The binder covers a broad surface on a protein-glutamate O-methyltransferase from Bacteroidota, running from a group of helices across to a set of strands and loops. It is a minibinder of 89 residues, with three helices and a long tail. Every structure here is model-generated, and the effects on binding are predicted from those structures rather than measured.

Target sequence: MTYNPLSVYKAELDQSDFVRISRFIGQNYGIKLPDHKRIMLQGRLINRLIKLNFESFKKYTDYVFSDEGKVVELQNMIDVISTNKTDFFREHLHFDFLRNKVLPEFVEKGQSRNLNIWSAACSSGEEVYSLAIVAEDFFGDKAGLDYSILGTDISTRMLEKAKTAIYPANAISAISMETKKKYFLKSKDTKASNVRIKQELRSKTTFLWQNLMENDYAINQTFEIIFCRNVLIYFSKQDQMHVINNLSQKLKSGGYLFLGHSESISHLNLPLISVSQTVFQKQ

Starting binder: MEDLEKLMEKAFKLRKKAFEFFENGSNDEEEFYELRDGLIDLIEKFKEAIENGGADEQAEFILEQLEEFLEDLEEKFSVDFEDWEEPPD

Predicted structure:
């Protein structure tokens, strides 16, 4: 066979291989890949074919589900499928609600000295560090009060990026210089225009792998605040209800659940009361 | 503008080099500069091709993947950080 580096770009993810992947991912991780997503999945997996020197998706699919592939490649496939870009202060009104309602209420009630926050599907950590910035601004000069943020995701690549907390400088271009001076460092290296979250914020965070579809989370604490934004749009309605029920079990009475704006709120039938658009309080 | 097929071939070869660089845990600065410069050049050419109506979904996925490699490469070599300077008055 004559070598043609473009042959990998002509590889097609046929229906049977697509169904095998999409069924596995949907059943185990809740991410629904309808038929029109086949071309997207094909395009995203090309790097895996290139790295592993496969020229067909049939060979890749057989490998990833083999005993060996399940150990060494399956997580890479999950990372490719589950990676989504996000931004600092995405859906900024949620952070305004935190500043103006939730954080003052927490202090006023005086029931706890530590605010526990969970970012469920934290991606590369922008949401976690946006939360940390808001909390640090609010608590930074209040003696005896503190906060802790758990970030979880199914993408190990994203969790490593979140732990490292290095971002392109343009990722924070909309953030005020005052906030940059307080919480970010800039790279001395003129070859790369990167920024890093300061240690004082990073020290407030913990990052863990967690599949939201699991029946019982290996998380042995409860939270005043849970963010689960921009991930449930990939789940069926039944799976969304399953995840939200599990999140609610980790939420303290009077705690707040923040969801993304892309979902209909009306299909929630849990012990949660809407207190603002996409924001819910546990009774 | 440069032929899209030729750009795709260059993208294949550069991504193979990048995978090898990361897999080997290389800290070779000369190799880093070669990869970075190649990625920047190729990203620019793909953006031009997409803007000029040569884009299909595959070209957009290739661009996305090249940008991810560049980000990962620059992150790997970001080792020294400093506080932000006061803007001049």
């Amino acid at each position: 066979m004559t070598y043609n580096p473009l042959s990998v770009y002509k590889a097609e993810l046929d229906q049977s291989d697509f169904v095998r992947i999409s069924r596995f991912i949907g059943q185990n991780y809740g991410i629904k890949l309808p038929d029109h997503k086949r071309i997207m999945l094909q395009g995203r997996l090309i790097n895996r074919l290139i790295k592993l020197n496969f020229e067909s998706f049939k060979k890749y699919t057989d490998y990833v589900f083999s005993d060996e592939g399940k150990v060494v490649e399956l997580q890479n496939m999950i990372d490719v499928i589950s990676t989504n870009k996000t931004d600092f202060f995405r859906e900024h009104l949620h952070f305004d609600f935190l500043r103006n309602k939730v954080l003052p209420e927490f202090v006023e009630k005086g029931q706890s000295r530590n605010l526990n926050i969970w970012s469920a599907a934290c991606s590369s950590g922008e949401e976690v560090y946006s939360l940390a910035i808001v909390a640090e601004d609010f608590f930074g000069d209040k003696a005896g009060l503190d906060y802790s943020i758990l970030g979880t995701d199914i993408s190990t690549r994203m969790l490593e990026k979140a732990k490292t907390a290095i971002y392109p400088a343009n990722a924070i271009s909309a953030i005020s210089m005052e906030t940059k001076k307080k919480y970010f460092l800039k790279s001395k290296d003129t070859k790369a225009s990167n920024v890093r979250i300061k240690q004082e914020l990073r020290s407030k965070t913990t990052f863990l792998w967690q599949n939201l579809m699991e029946n019982d989370y290996a998380i042995n604490q409860t939270f005043e605040i849970i963010f689960c934004r921009n991930v449930l749009i990939y789940f069926s309605k039944q799976d969304q209800m399953h995840v939200i029920n599990n999140l609610s079990q980790k939420l303290k009475s009077g705690g707040y659940l923040f969801l993304g704006h892309s979902e209909s709120i009306s299909h929630l039938n849990l012990p949660l009361i809407s207190v603002s658009q996409t924001v819910f309080q546990k009774q | 503008m440069e032929d899209l097929e030729k750009l795709m071939e260059k993208a294949f070869k550069l991504r193979k080099k990048a995978f090898e660089f990361f897999e080997n845990g290389s800290n070779d600065e000369e190799e880093f500069y070669e990869l970075r410069d190649g990625l920047i050049d190729l990203i620019e050419k793909f953006k031009e091709a997409i803007e000029n109506g040569g884009a299909d979904e595959q070209a957009e996925f290739i661009l996305e993947q090249l940008e991810e490699f560049l980000e990962d490469l620059e992150e790997k070599f970001s080792v020294d950080f400093e506080d932000w300077e006061e803007p001049p008055d």

Each round alters the current lead, initially the starting binder, and is compared with it. Changes are always to the binder.

Q: Round 1 makes Arg36→Lys and Glu85→Tyr. Arg36, in the second helix, hydrogen-bonds to the backbone of target Lys191, while Glu85, in the tail, grazes target Lys181. What is the expected binding outcome?

A: Probably diminished binding, so neither change is kept. Lys36 preserves the backbone bond, Tyr85 finds no steady partner, and binder Lys16 loses its bond to the backbone of target Ile50. Either change could be responsible.

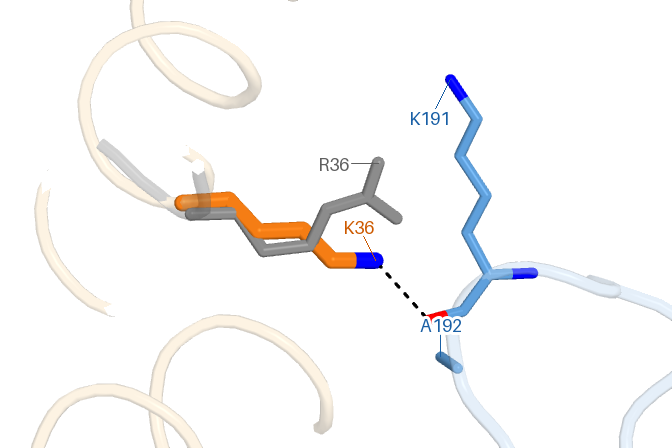
Arg36→Lys beside target Lys191 and Ala192, with the old side chain gray, the new one orange and target residues blue. In every panel, a dashed line is a polar contact in that particular model; some don't hold up in repeat predictions, and the text doesn't count them.

Q: Round 2 makes Pro87→Glu, at a tail residue that only brushes target Met177. Is predicted binding stronger or weaker?

A: Neither; about equal, and the lead stays. Glu87 makes no lasting contact. Binder Glu86 lets go of target Lys181, and binder Tyr33 stops resting on target Lys191, which suggests these contacts contribute little.

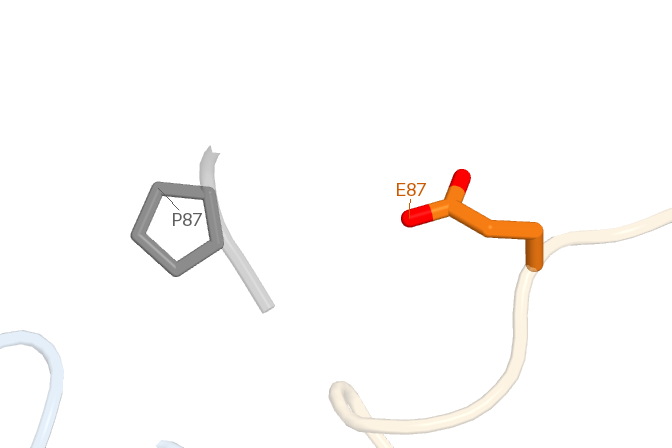
Pro87→Glu, with the old binder laid onto the new pose and no target residue near enough to draw.

Q: Round 3 makes Glu82→Lys. This tail residue pairs backbone to backbone with target Lys186 and lies against target Lys188. Could you tell me whether the variant is predicted to lose or gain affinity?

A: Neither gain nor loss is predicted, and Glu82 stays. Lys82 keeps the backbone bond and lies against both target lysines. Reversing the charge is probably tolerated because the main chain does the pairing.

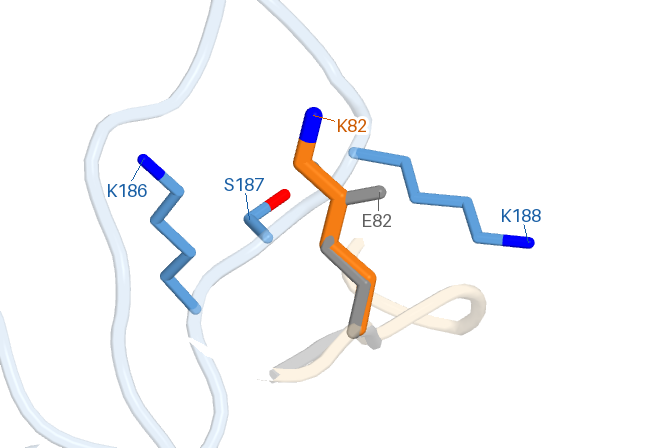
Glu82→Lys beside target Lys186, Ser187 and Lys188.

Q: Round 4 makes Ser78→Thr and Asp80→His, both in the tail. Ser78 hydrogen-bonds to target Asn194, and Asp80 rests on target Lys188 and pairs with its backbone. Do these changes impair predicted binding?

A: Yes, severely, and both are dropped. The variant cannot be placed on the target with confidence, so its contacts are unknown. Bulkier side chains might disturb the tail's fit, but the two effects cannot be separated.

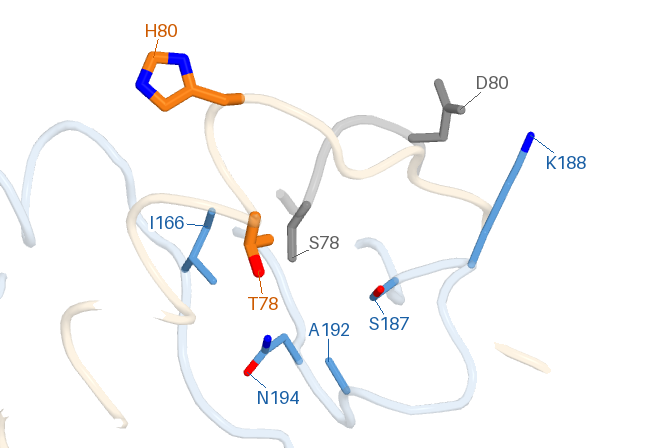
Ser78→Thr and Asp80→His near target Ile166, Ser187, Lys188, Ala192 and Asn194.

Q: Round 5 makes Arg15→Ala in the first helix. Arg15 hydrogen-bonds to target Tyr9 and Asn47 and leans on that tyrosine. What should we expect for binding?

A: Probably much improved binding, and this variant becomes the current lead. Ala15 sits against target Ile50, and binder Phe69 now reaches target Asn47. A long, charged side chain is costly to bury, so a methyl group may let the helices settle closer, outweighing the lost hydrogen bonds.

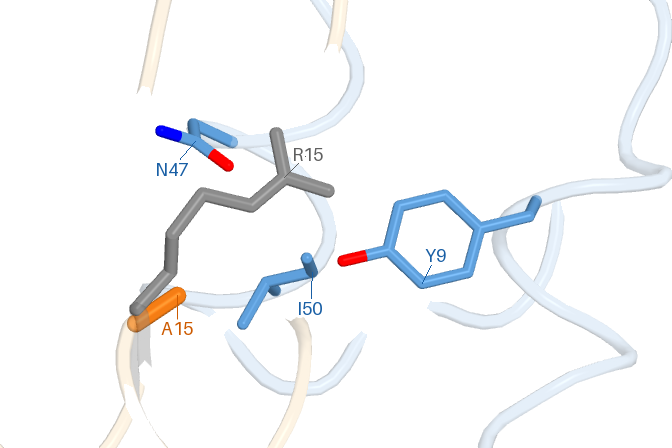
Arg15→Ala among target Tyr9, Asn47 and Ile50.

Q: Round 6 makes Asp72→Gln and Glu86→Asp. Asp72, in the third helix, forms salt bridges with target Arg157 and Lys161, and Glu86 forms one with target Lys181. Which word fits the predicted binding, stronger or weaker?

A: Weaker, so the lead is unchanged. Gln72 just grazes target Arg157, and Asp86 just grazes target Lys186. Binder Glu71 picks up target Lys161, but binder Trp84 loses a bond to the backbone of target Phe184. Removing an acid from between basic residues is a plausible cause, though it is not tested alone.

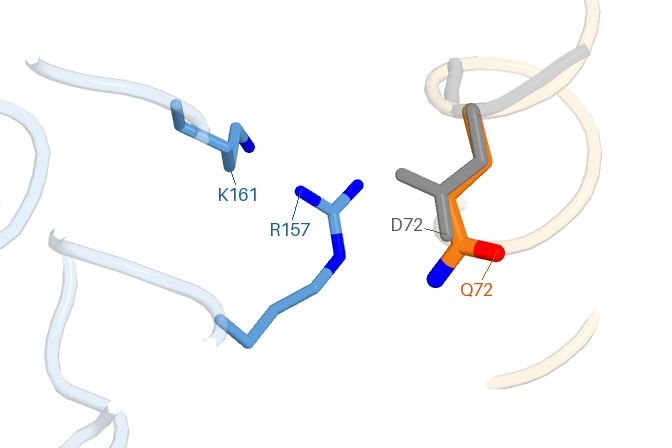
Asp72→Gln facing target Arg157 and Lys161.

Q: Round 7 makes Asp89→Tyr at the tip of the tail, which has no steady hold on the target. Is affinity expected to rise or fall?

A: It is expected to fall, and Asp89 stays. Tyr89 lands on target Lys181, and the tail's contacts shift. Some are gained, but binder Asp80 loses its backbone pairing with target Lys188, and binder Phe81 leaves target Ile166. In this variant, the new contacts seem to come at the expense of more useful ones.

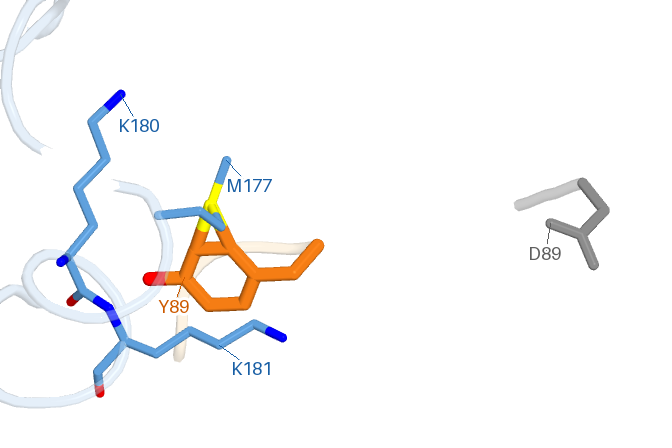
Asp89→Tyr near target Met177, Lys180 and Lys181, with the old binder laid onto the new pose.

Q: Round 8 makes Glu86→Met, at the tail residue that forms a salt bridge with target Lys181. Does this impair binding in the model?

A: No; predicted binding is left intact, and the lead stays. Met86 has no regular partner on the target. The bridge appears dispensable, as ion pairs exposed to water often are.

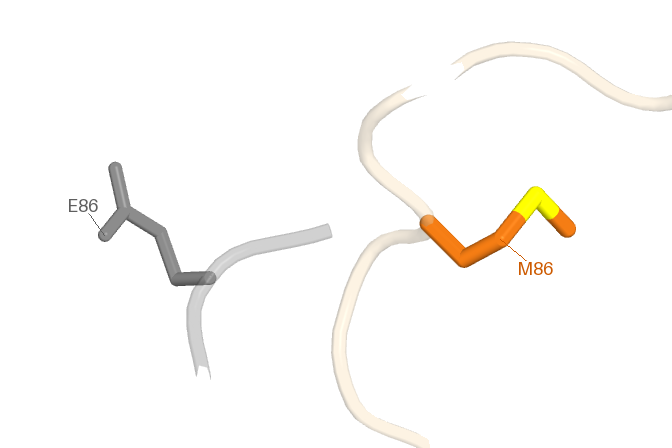
Glu86→Met, with the old binder laid onto the new pose and no target residue within drawing range.

Q: Round 9 makes Met8→Ile in the first helix, where the methionine lies against target Tyr9. What is the likely effect on binding?

A: Probably diminished binding, so the change is discarded. Ile8 still touches the tyrosine, but binder Phe12 loses its contact with target Tyr3 and its backbone hydrogen bond to target Tyr9. Isoleucine branches close to the main chain, which may nudge the helix out of position.

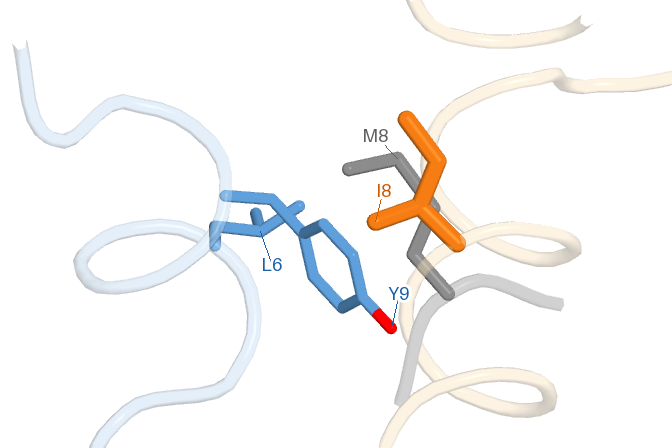
Met8→Ile beside target Leu6 and Tyr9.

Q: Round 10 makes Arg36→Ala and Glu82→Asp. In the current lead, Arg36 only skims target Lys191, while Glu82 pairs with the backbone of target Lys186 and lies against Lys186 and Lys188. Stronger or weaker predicted binding?

A: Far weaker, and neither change is kept. Ala36 has no steady contact. Asp82 trades the backbone pairing for a hydrogen bond to target Ser187 and sits near the like charge of target Asp189. Binder Asp80 also loses target Lys188, and binder Phe81 loses target Ile166. A displaced tail is a likely cause, though Ala36 may contribute.

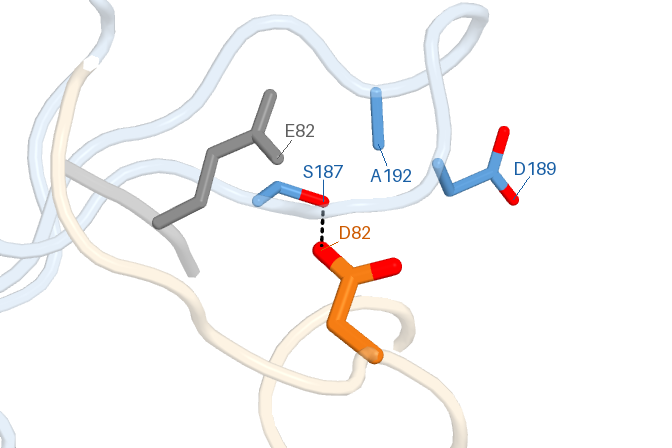
Glu82→Asp near target Ser187, Asp189 and Ala192, with the old binder laid onto the new pose.

Q: Round 11 makes Ile62→Trp and Asp80→Tyr. Ile62, in the third helix, touches target Tyr9, and Asp80 rests on target Lys188, backbone bonded to backbone. Would the variant be predicted to lose or gain affinity?

A: A large loss is predicted, so the lead stands. No reliable bound arrangement emerges. Either ring might crowd the interface. As in round 4, Asp80 is replaced alongside another residue, so its own share is uncertain.

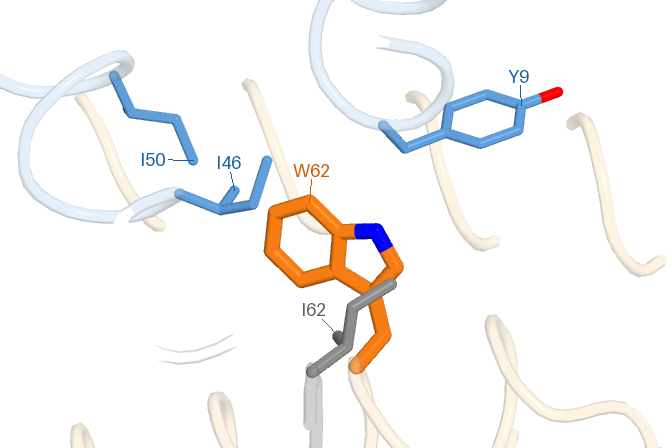
Ile62→Trp near target Tyr9, Ile46 and Ile50.

Q: Round 12 makes Ala11→Glu and Glu23→Ser, both in the first helix. Ala11 lightly touches target Tyr9, and Glu23 forms a salt bridge with target Lys51. Is binding expected to suffer?

A: Yes, predicted binding is impaired, and both changes are dropped. Glu11 hydrogen-bonds to target Tyr9 and Asn47, while Ser23 hardly reaches target Lys51. Binder Gln65 loses its contacts with target Gly43, Arg44 and Asn47. Glu11 takes the same partners that Arg15 had, so burying a charge here may again be costly, but the lost salt bridge could also matter.

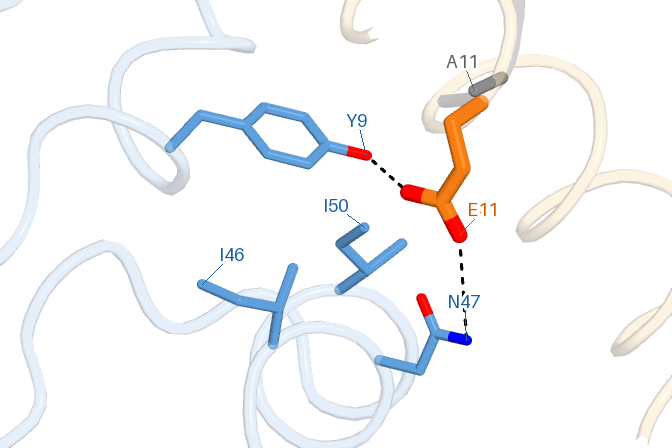
Ala11→Glu among target Tyr9, Ile46, Asn47 and Ile50.

Q: Round 13 makes Phe61→Leu and Glu86→Arg. Phe61, in the third helix, covers target Met40 and Gly43, and Glu86 pairs with the charge of target Lys181. What binding outcome is expected?

A: Probably diminished binding, leaving the lead as it is. Leu61 reaches Gly43 but not Met40, and Arg86 finds no steady partner. Binder Ser78 also loses its bond to target Asn194. Round 8 suggests the salt bridge is expendable, so the smaller side chain at 61 is a suspect, although arginine near a basic patch may carry its own cost.

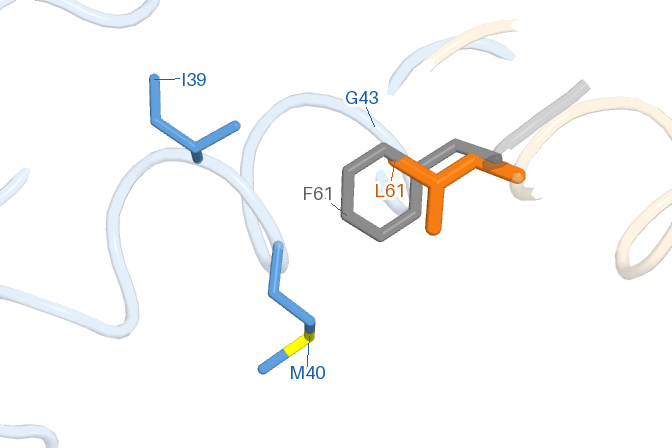
Phe61→Leu beside target Ile39, Met40 and Gly43.

Q: Round 14 makes Glu5→Asp and Met8→Tyr in the first helix. Glu5 rests on target Leu6, and Met8 on target Tyr9. Is the variant's predicted binding stronger or weaker?

A: Stronger, and it becomes the current lead. Asp5 keeps Leu6 and adds a salt bridge to target Lys10, while Tyr8 lies against target Tyr9. Binder Glu57 meets target Ile39 and binder Gln58 bonds to target Gln42, though binder Gln65 gives up the same contacts as in round 12. The new charge pair, the aromatic contact or both may explain the gain.

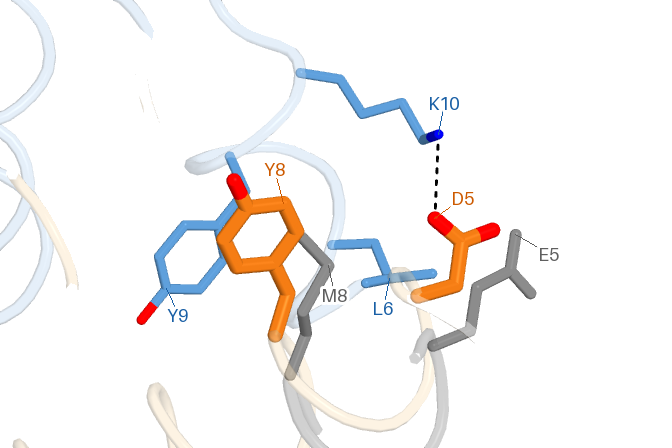
Met8→Tyr and Glu5→Asp beside target Leu6, Tyr9 and Lys10.

Q: Round 15 makes Phe12→Tyr and Gln58→Arg. Phe12, in the first helix, nestles among target Tyr3, Pro5, Val8, Tyr9 and Ile50. Gln58, in the third, hydrogen-bonds to target Gln42 and the backbone of target Tyr9. Does predicted affinity go up or down?

A: It goes down, so neither change is kept. Tyr12 retains the same neighbors. Arg58 gives up Gln42 but bonds to the backbones of target Tyr9 and Lys10 and forms a salt bridge with target Glu12. These contacts do not explain the decline; a hydroxyl in a largely nonpolar pocket is one possibility.

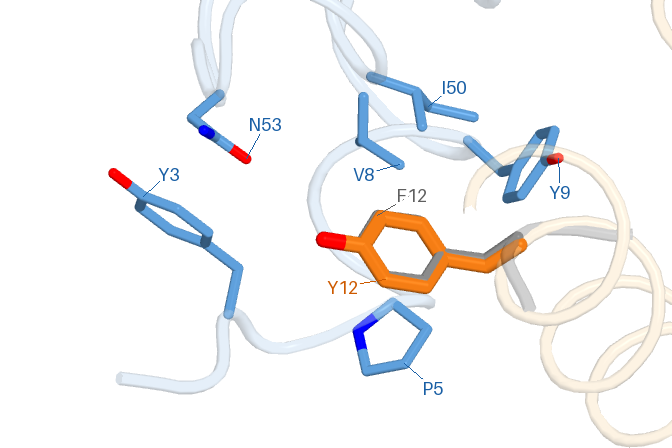
Phe12→Tyr among target Tyr3, Pro5, Val8, Tyr9, Ile50 and Asn53.

Q: Round 16 makes Glu23→Asp and Asp89→Tyr. Glu23 lies against target Lys51 and forms a salt bridge with it, while Asp89 has no steady contact. Do these changes harm predicted binding?

A: No; it stays about the same, and so does the lead. The shorter Asp23 still bridges to target Lys51, while binder Glu86 loses target Lys181. Tyr89 now remains free and the tail keeps its backbone pairing, which may be why the loss seen in round 7 does not recur.

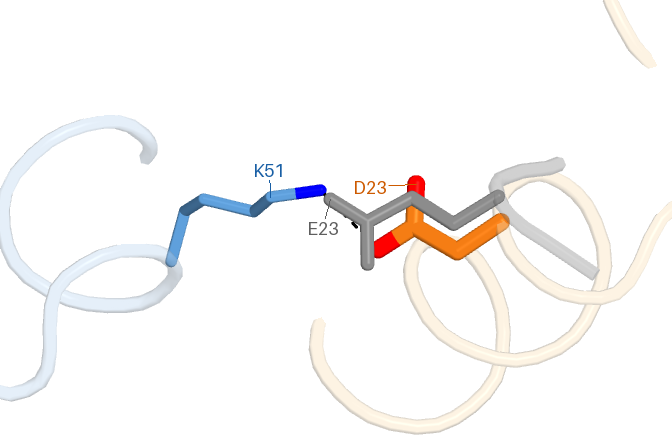
Glu23→Asp facing target Lys51.

Q: Round 17 makes Val79→Ala, at a tail residue with no lasting target contact. What is the expected effect on binding?

A: Probably unchanged binding, and Val79 stays. Ala79 is also clear of the target, though binder Phe81 gains a contact with target Asn194. This side chain seems to contribute little.

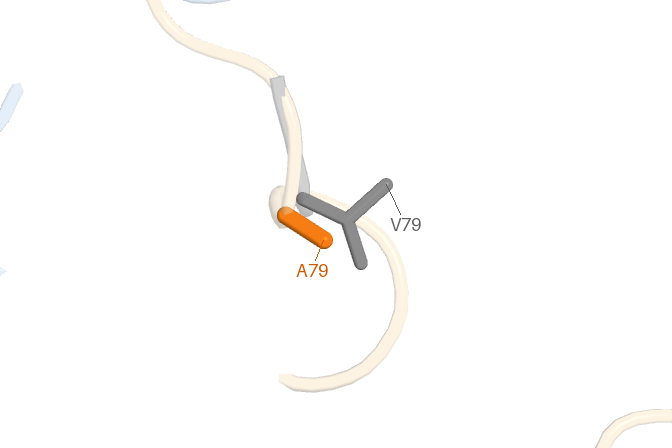
Val79→Ala, with no target residue close enough to draw.

The best design overall is the round 14 variant, carrying Glu5→Asp, Met8→Tyr and Arg15→Ala. It is predicted to bind far better than the starting binder, and its interface is modelled with confidence.

Its sequence: MEDLDKLYEKAFKLAKKAFEFFENGSNDEEEFYELRDGLIDLIEKFKEAIENGGADEQAEFILEQLEEFLEDLEEKFSVDFEDWEEPPD

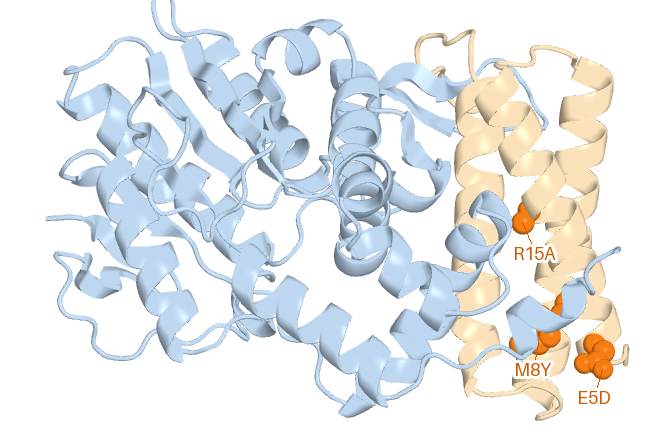
The whole final complex, with the target pale blue, the binder pale orange and side chains that differ from the start as orange spheres.

Q: What does this target want from a binder?

A: Around target Tyr9 and Ile50, the predictions favor close, largely nonpolar packing. The clearest lesson is alanine rather than arginine at binder position 15. Nearby, they favor retaining the binder's Ala11, Phe12, Phe61 and Ile62, although each was changed only in a pair. Binder Tyr8 is favored together with Asp5, whereas isoleucine at 8 is not.

Basic target residues are met by binder acids: Asp5 at Lys10, Glu23 at Lys51 and Asp72 at Arg157 and Lys161. The bridge from binder Glu86 appears optional.

In the tail, the predictions favor preserving the backbone pairing of binder positions 80 and 82 with target Lys188 and Lys186, with Ser78 and Asp80 left in place and glutamate or lysine at 82. Binder Phe81 and Trp84 spread large aromatic surfaces over the target around Leu185 and Val195, though neither was varied. The things to avoid appear to be buried charge near target Tyr9, extra bulk at binder positions 62 and 80, and new contacts that pull the tail off its strand.